A lone tryptophan sat among the helices of the binding site on this target, a bacterial carrier domain-containing protein. Around it lay small hydrophobic residues, glutamines and acidic side chains. The binder was a nanobody of 120 residues.

Target sequence: MDKAEIVSAVKEQVIVIAKQLGMDASGLNADDIIPATGLLDSAGLMQLIAWYEDFYEIPLSQEEINIDNLGTLDAMACFVLKRKGL

Starting nanobody: QLQLVESGGGLVQPGGSLRLSCEASGFTFSSIFMAWYRQAPGKQRELVAFISKKGRTGYADSVKGRFTISRDNAKNTVYLQMNSLRPEDTAIYYCAKTPNPGDLDNPDYWGKGTPVTVSS

In silico complex, binder last:
């Protein structure tokens, strides 16, 4: 898997979660700060983290859940690649 | 035979506490997302809280800080500890399982529900 594939997969998941809240995330850019967009509420952000953790099979500590690691689609893609040694 | 059985509901005064339980059988409990929903009279069912197979939790804003979801995989049970209850928490509370941790709108199995009434 490469960075572009992960960005696309995570964006699709943000779109699904945002739709549950009546929001349209289709215009989300890879460098947008996801919590700052207002597309997801706090439950939706945790749902995204839970999906990401489960889908990529990477356990996350509370310290690892932060804006620098996971705050953008790009960051989330880079983080999982780093954790898998790719 | 898949089953989800809720218990622990009842009548409680405002400011009170209840602990709901949901016992699961007929599937591998530790490998799925579990969630609590509630439905007030005349309203749509709404998500209250979820817990992932790894213990990651999320809460609706209306209950955050007052309710706590937890799971005991050895007992195939998920719990909802409800503190500082308000009249607007009055609803039938349902537990549910979902096959997709990223889609909580479409659980594939629901319990029968346990009623909670918060009234003086």

Every structure and binding change here was computed, with none measured in the lab. Numbering runs sequentially along each chain, without an antibody scheme. Each step made one mutation in the parent, the best design up to that point.

## Step 1: K53R

The binder with K53R, in CDR2, was predicted to bind about as avidly as the parent. Arginine formed the same salt bridge to target D54 that lysine had, while binder G102 and L104 lost backbone hydrogen bonds to target Q13 and Q20, respectively. Either positive side chain seemed to serve, and K53 stayed.

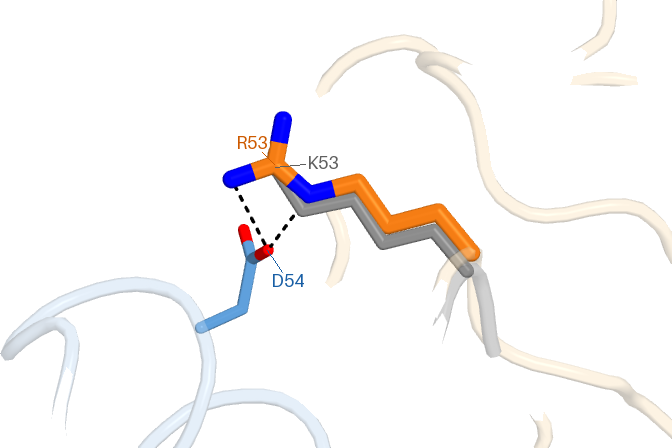
K53R beside target D54, with the old side chain gray, the new one orange and the target blue. Dashes in these pictures mark polar contacts in a single prediction; only those that persist from model to model count as bonds in the text.

## Step 2: K54R

For the K54R variant, the predicted strength of binding grew. This CDR2 lysine had only grazed target E53, D54 and P59, whereas arginine settled against E53 and P59. Its broad, flat guanidinium group probably offered more surface to this acidic edge while keeping the charge. The variant became the parent.

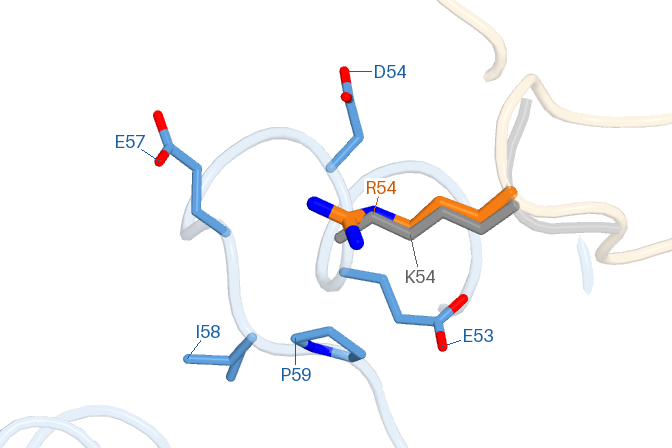
K54R with target E53, D54 and P59.

## Step 3: G102Y

The binder with G102Y was modelled as a far weaker hit than the parent. The backbone of this CDR3 glycine had hydrogen-bonded to target Q13, and with tyrosine the complex could not be placed reliably. The loop may have needed glycine's flexibility or lacked room for a ring.

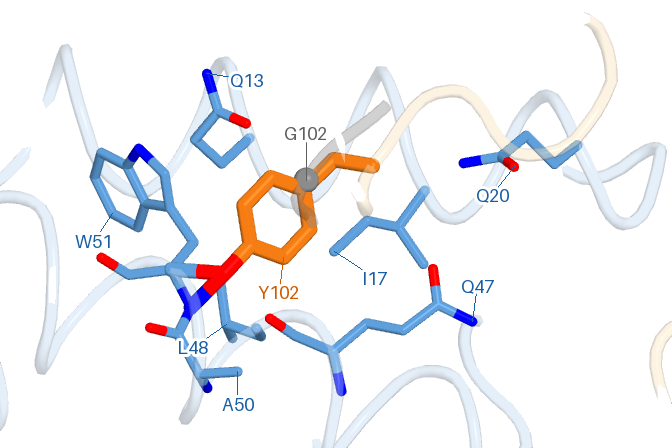
G102Y among target residues including Q13, Q20, Q47 and W51.

## Step 4: S52L

With S52L in CDR2, affinity for the target was expected to fall sharply. Serine had just brushed target A50, and leucine left no dependable binding arrangement. A light contact need not mean spare room, and the larger side chain plausibly crowded the loop or the target helix.

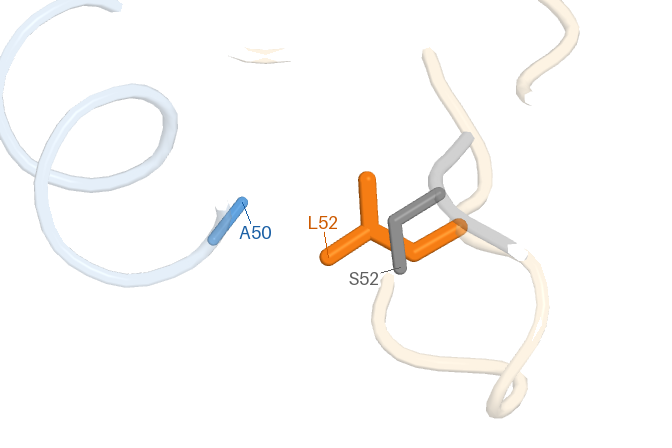
S52L next to target A50.

## Step 5: L104D

L104D, in CDR3, moved predicted binding upward. Leucine had rested on target Q47 and made a backbone hydrogen bond to target Q20. Aspartate instead lay near target E12, a pairing of like charges that cannot explain a gain.

The whole binder shifted, however. Its F33 gained packing against target Q47 and W51, its Y37 hydrogen-bonded to target Q20, and its D61 moved away from the like-charged target D41. These changes may have outweighed the losses, which included binder R56 against target M46 and binder D105 against target Q20. L104D was carried forward.

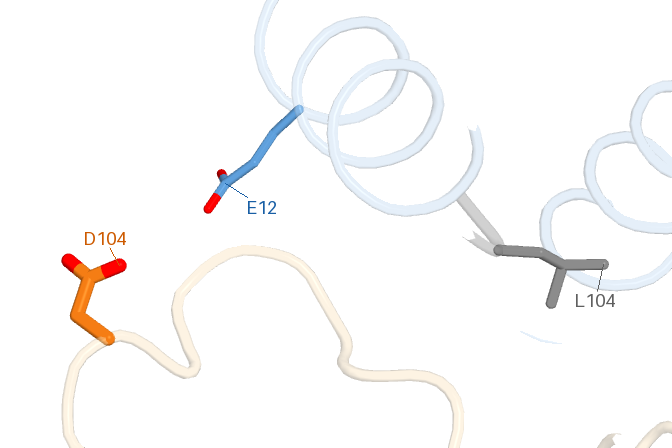
L104D near target E12, with the old binder laid onto the new pose.

## Step 6: R56Y

Per the model, R56Y probably impaired recognition of the target severely. This CDR2 arginine had lain against target A50, formed a salt bridge with target E53 and hydrogen-bonded to the backbone of target L60. Tyrosine gave no trustworthy pose, perhaps because a neutral ring could not reproduce that polar network.

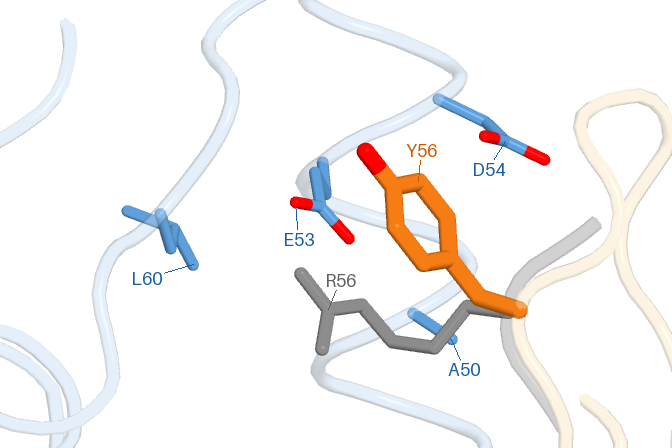
R56Y overlaid on the parent's pose, with target A50, E53, D54 and L60.

## Step 7: K53T

The binder with K53T was predicted to bind less avidly than the parent. By now lysine was packing against target D54 and hydrogen-bonding to it through the backbone, whereas threonine offered just a hydrogen bond. Among other rearrangements, binder F33 and L47 lost contact with target Q47. Taken with K53R, this suggested a preference for a long, positive side chain.

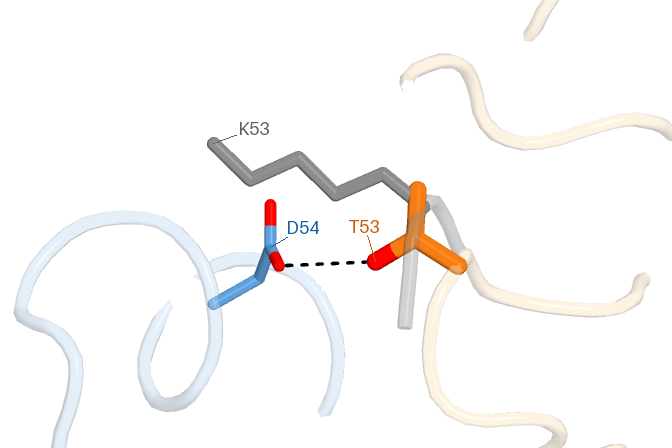
K53T beside target D54.

## Step 8: S52K

For the S52K variant, computed binding strength shrank greatly. Serine had sat at the fringe of target A50 and D54, and lysine yielded no credible complex despite the acids nearby. Since leucine had fared similarly, size was the likely obstacle.

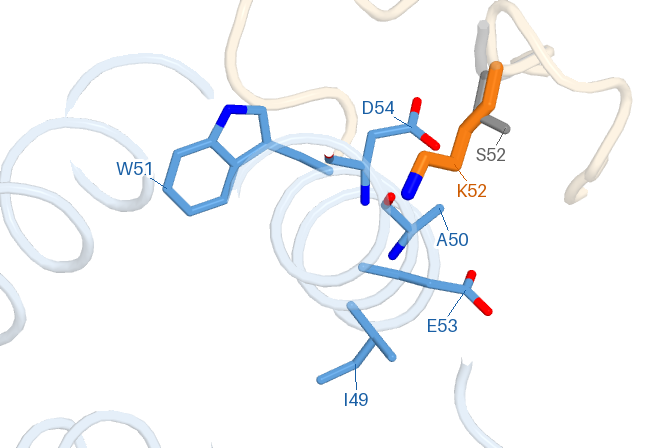
S52K overlaid on the parent's pose, near target A50, E53 and D54.

## Step 9: R56D

The binder with R56D was a far weaker predicted hit than the parent. No reliable pose remained to replace arginine's contacts with target A50, E53 and L60. Aspartate was probably too short to span them, and it would bring a negative charge toward target E53.

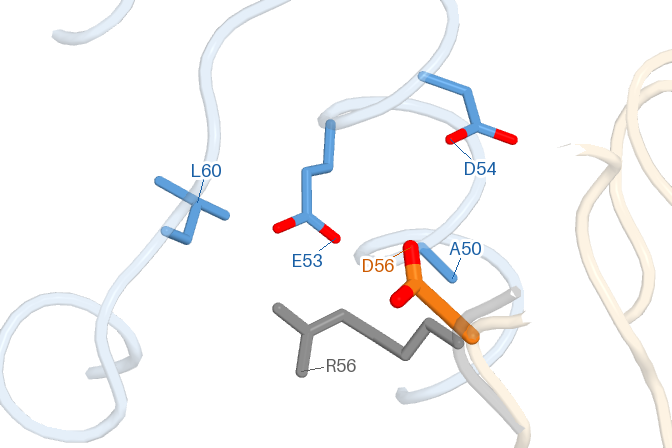
R56D overlaid on the parent's pose, with target A50, E53, D54 and L60.

## Step 10: P99E

With P99E in CDR3, affinity was expected to fall. Proline had leaned on target V16 while its backbone hydrogen-bonded to target Q13. The glutamate variant could not be positioned with confidence. A flexible, charged side chain may have loosened the loop and made a poor neighbour for valine.

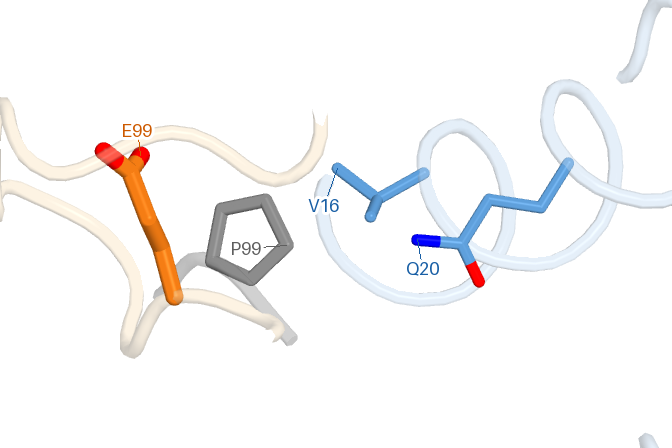
P99E with target V16 and Q20.

## Step 11: F33A

F33A, in CDR1, sent predicted binding upward. Phenylalanine had pressed against target Q47, A50 and W51, while alanine made no lasting contact. Elsewhere, binder R56 gained packing on target E53, binder P101 traded target A9 for Q13, and binder K53 lost its backbone hydrogen bond to target D54.

Removing the ring may have let the neighbouring loops seat better, a reminder that a residue can touch the target without helping. This variant became the parent.

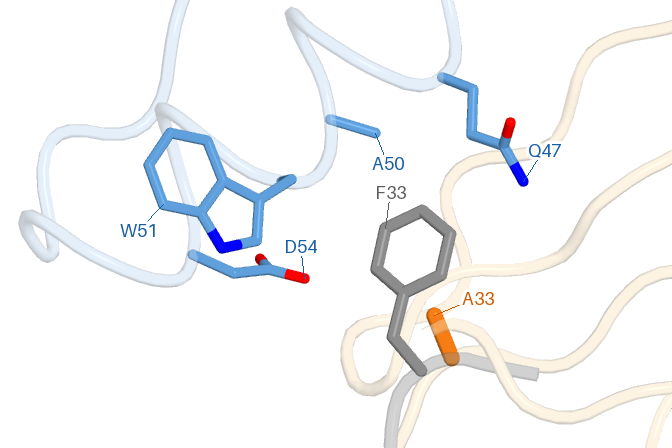
F33A facing target Q47, A50, W51 and D54.

## Step 12: R56I

Per the model, R56I probably did great harm to recognition. Arginine had contacted target A50, E53 and the L60 backbone, and isoleucine produced no convincing pose. Aromatic, acidic and aliphatic replacements had all fared badly, pointing to a need for arginine's combination of reach, charge and hydrogen-bond donors.

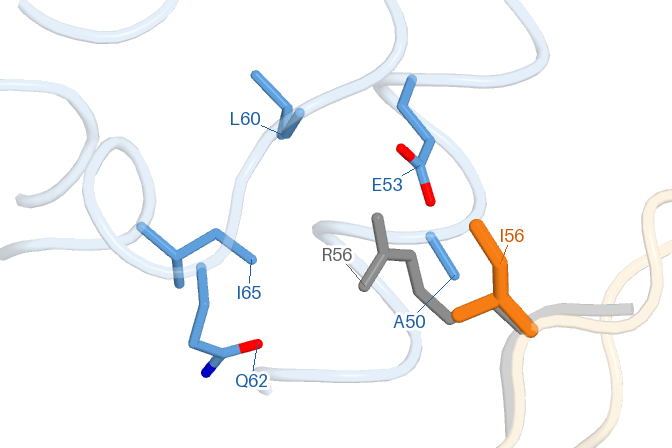
R56I overlaid on the parent's pose, near target A50, E53 and L60.

## Step 13: D104L

The binder with the reversion D104L was predicted to bind less avidly than the parent. Aspartate had no persistent target contact, while leucine recovered its contacts with target Q20 and Q47. But the pose shifted, taking binder Y37 off target Q20 and L21 and breaking the hydrogen bond from binder R45 to the target Q20 backbone. Aspartate was kept, its advantage apparently lying in how the framework sat.

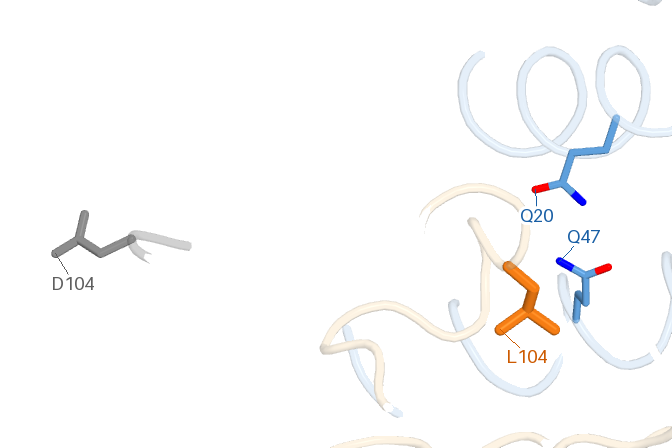
D104L with target Q20 and Q47, the old binder laid onto the new pose.

## Step 14: A33L

For the A33L variant, predicted binding strength persisted at about the parent's level. Leucine restored packing against target Q47, A50 and W51. Among other changes, binder R56 lost packing on target E53, and binder P101 left target E12 and Q13. Gains and losses seemed to cancel, so alanine stayed.

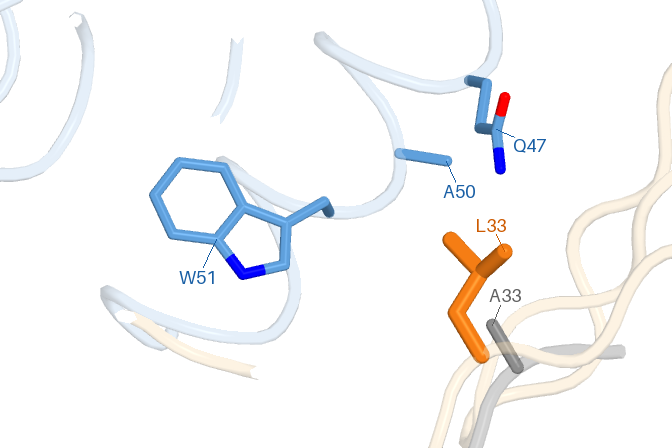
A33L facing target Q47, A50 and W51.

## Step 15: N100H

The binder with N100H, in CDR3, was modelled as a hit comparable to the parent. Asparagine had hydrogen-bonded to target W51, whereas histidine only skimmed target Q13. That bond therefore appeared dispensable, although the parent kept N100.

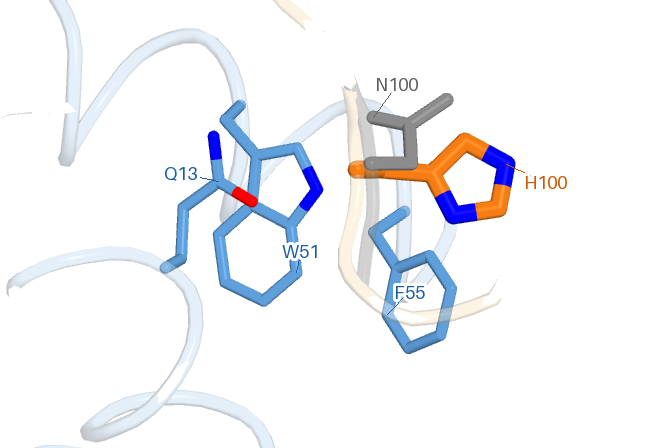
N100H with target Q13, W51 and F55.

## Step 16: P99E alongside A33

With P99E made in the parent that now carried A33, affinity was expected to fall steeply. Glutamate kept neither of proline's contacts with target Q13 and V16, and the binder shifted. Its Y37 left target L21, its R45 lost the target Q20 backbone, and its R54 lost packing on target D54. New contacts with target M46 and S42 apparently did not compensate.

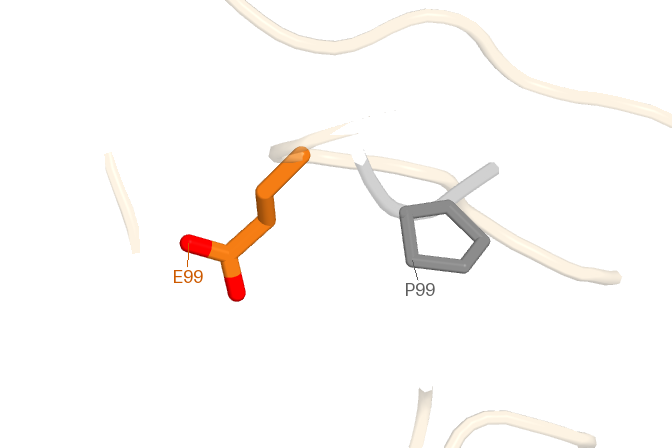
P99E, with the old binder laid onto the new pose and no target residue near enough to draw.

## Step 17: P99S

P99S drove predicted binding far downward. Serine also gave up target Q13 and V16, and binder Y37 and R45 lost contacts around target Q20 and L21. Because serine is small and neutral, glutamate's charge could not be the whole explanation at this position. Proline's rigid, nonpolar ring was probably what mattered.

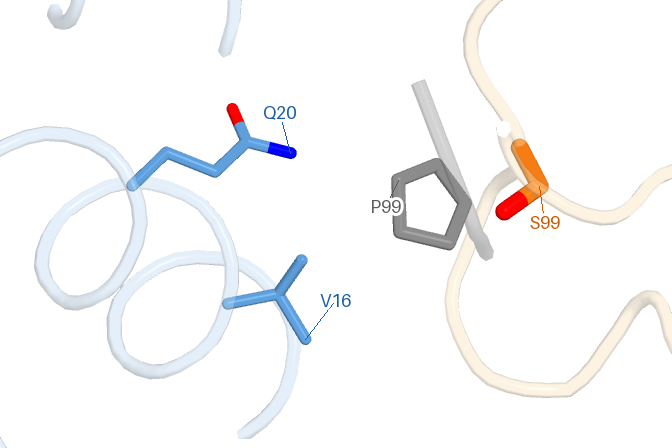
P99S with target V16 and Q20.

## Step 18: R54N

Per the model, R54N probably weakened recognition a great deal. Arginine had lain along target E53 and D54, forming a salt bridge with the latter. Asparagine managed only a hydrogen bond to that aspartate, and packing was lost between binder Y37 and target L21 and between binder R56 and target E53. As lysine had also ranked below arginine, both charge and shape seemed to count.

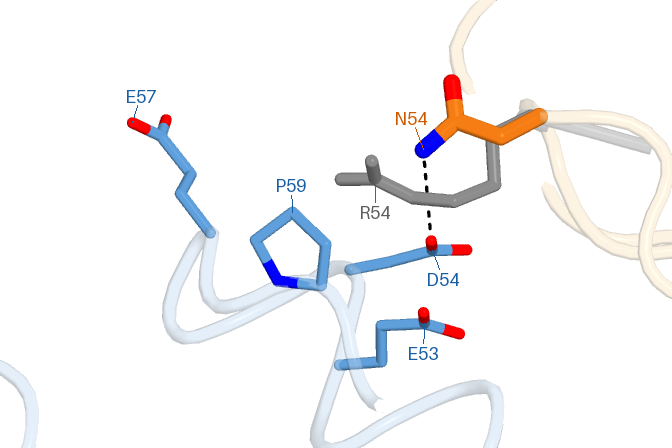
R54N with target E53, D54, E57 and P59.

## Step 19: P101Y

The binder with P101Y was predicted to bind more avidly than the parent. This CDR3 proline had touched target E12, Q13 and W51. Tyrosine kept those contacts, reached target A9 and added a backbone hydrogen bond to target Q13. Binder P99 also gained packing against target I17 and Q20, while binder N100 lost its bond to target W51. The larger ring probably covered more of the helical surface, and the mutation was kept.

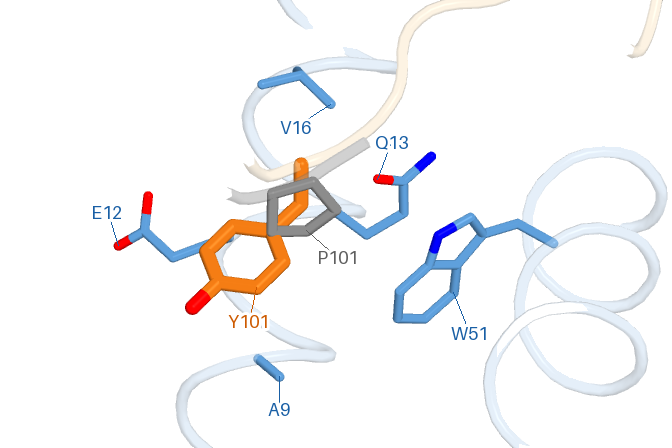
P101Y among target A9, E12, Q13, V16 and W51.

## The resulting design

The best design combined F33A, K54R, P101Y and L104D. It ranked far above the start in predicted binding, and its interface was modelled with moderate confidence.

Final sequence: QLQLVESGGGLVQPGGSLRLSCEASGFTFSSIAMAWYRQAPGKQRELVAFISKRGRTGYADSVKGRFTISRDNAKNTVYLQMNSLRPEDTAIYYCAKTPNYGDDDNPDYWGKGTPVTVSS

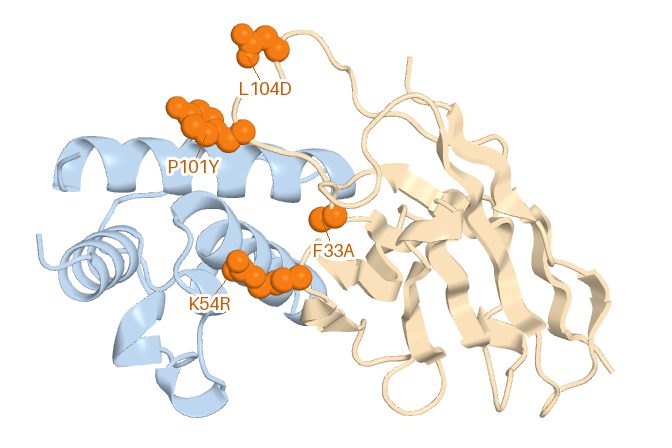
The whole final complex, with the target pale blue, the binder pale orange and side chains that differ from the start as orange spheres.

## What this target wants from a binder

The predictions favored long, positive CDR2 side chains facing target E53 and D54: arginine at binder positions 54 and 56, and lysine or arginine at 53. In CDR3, they favored proline at 99 against target V16, I17 and Q20, and tyrosine at 101 against target A9, E12, Q13 and W51, with both backbones bonding to target Q13.

Binder Y37, L47, F50, D61 and T98 completed the interface across target L21, S42, A43, M46, Q47 and A50. They were never mutated, so their preferences remained untested.

Indirect effects also seemed to matter. Aspartate outranked leucine at binder position 104, and alanine outranked phenylalanine at 33, where leucine did about as well as alanine. The mutations to avoid, by these predictions, were those that enlarged the binder's S52 or G102, replaced its P99, or removed a positive charge from its positions 53, 54 or 56.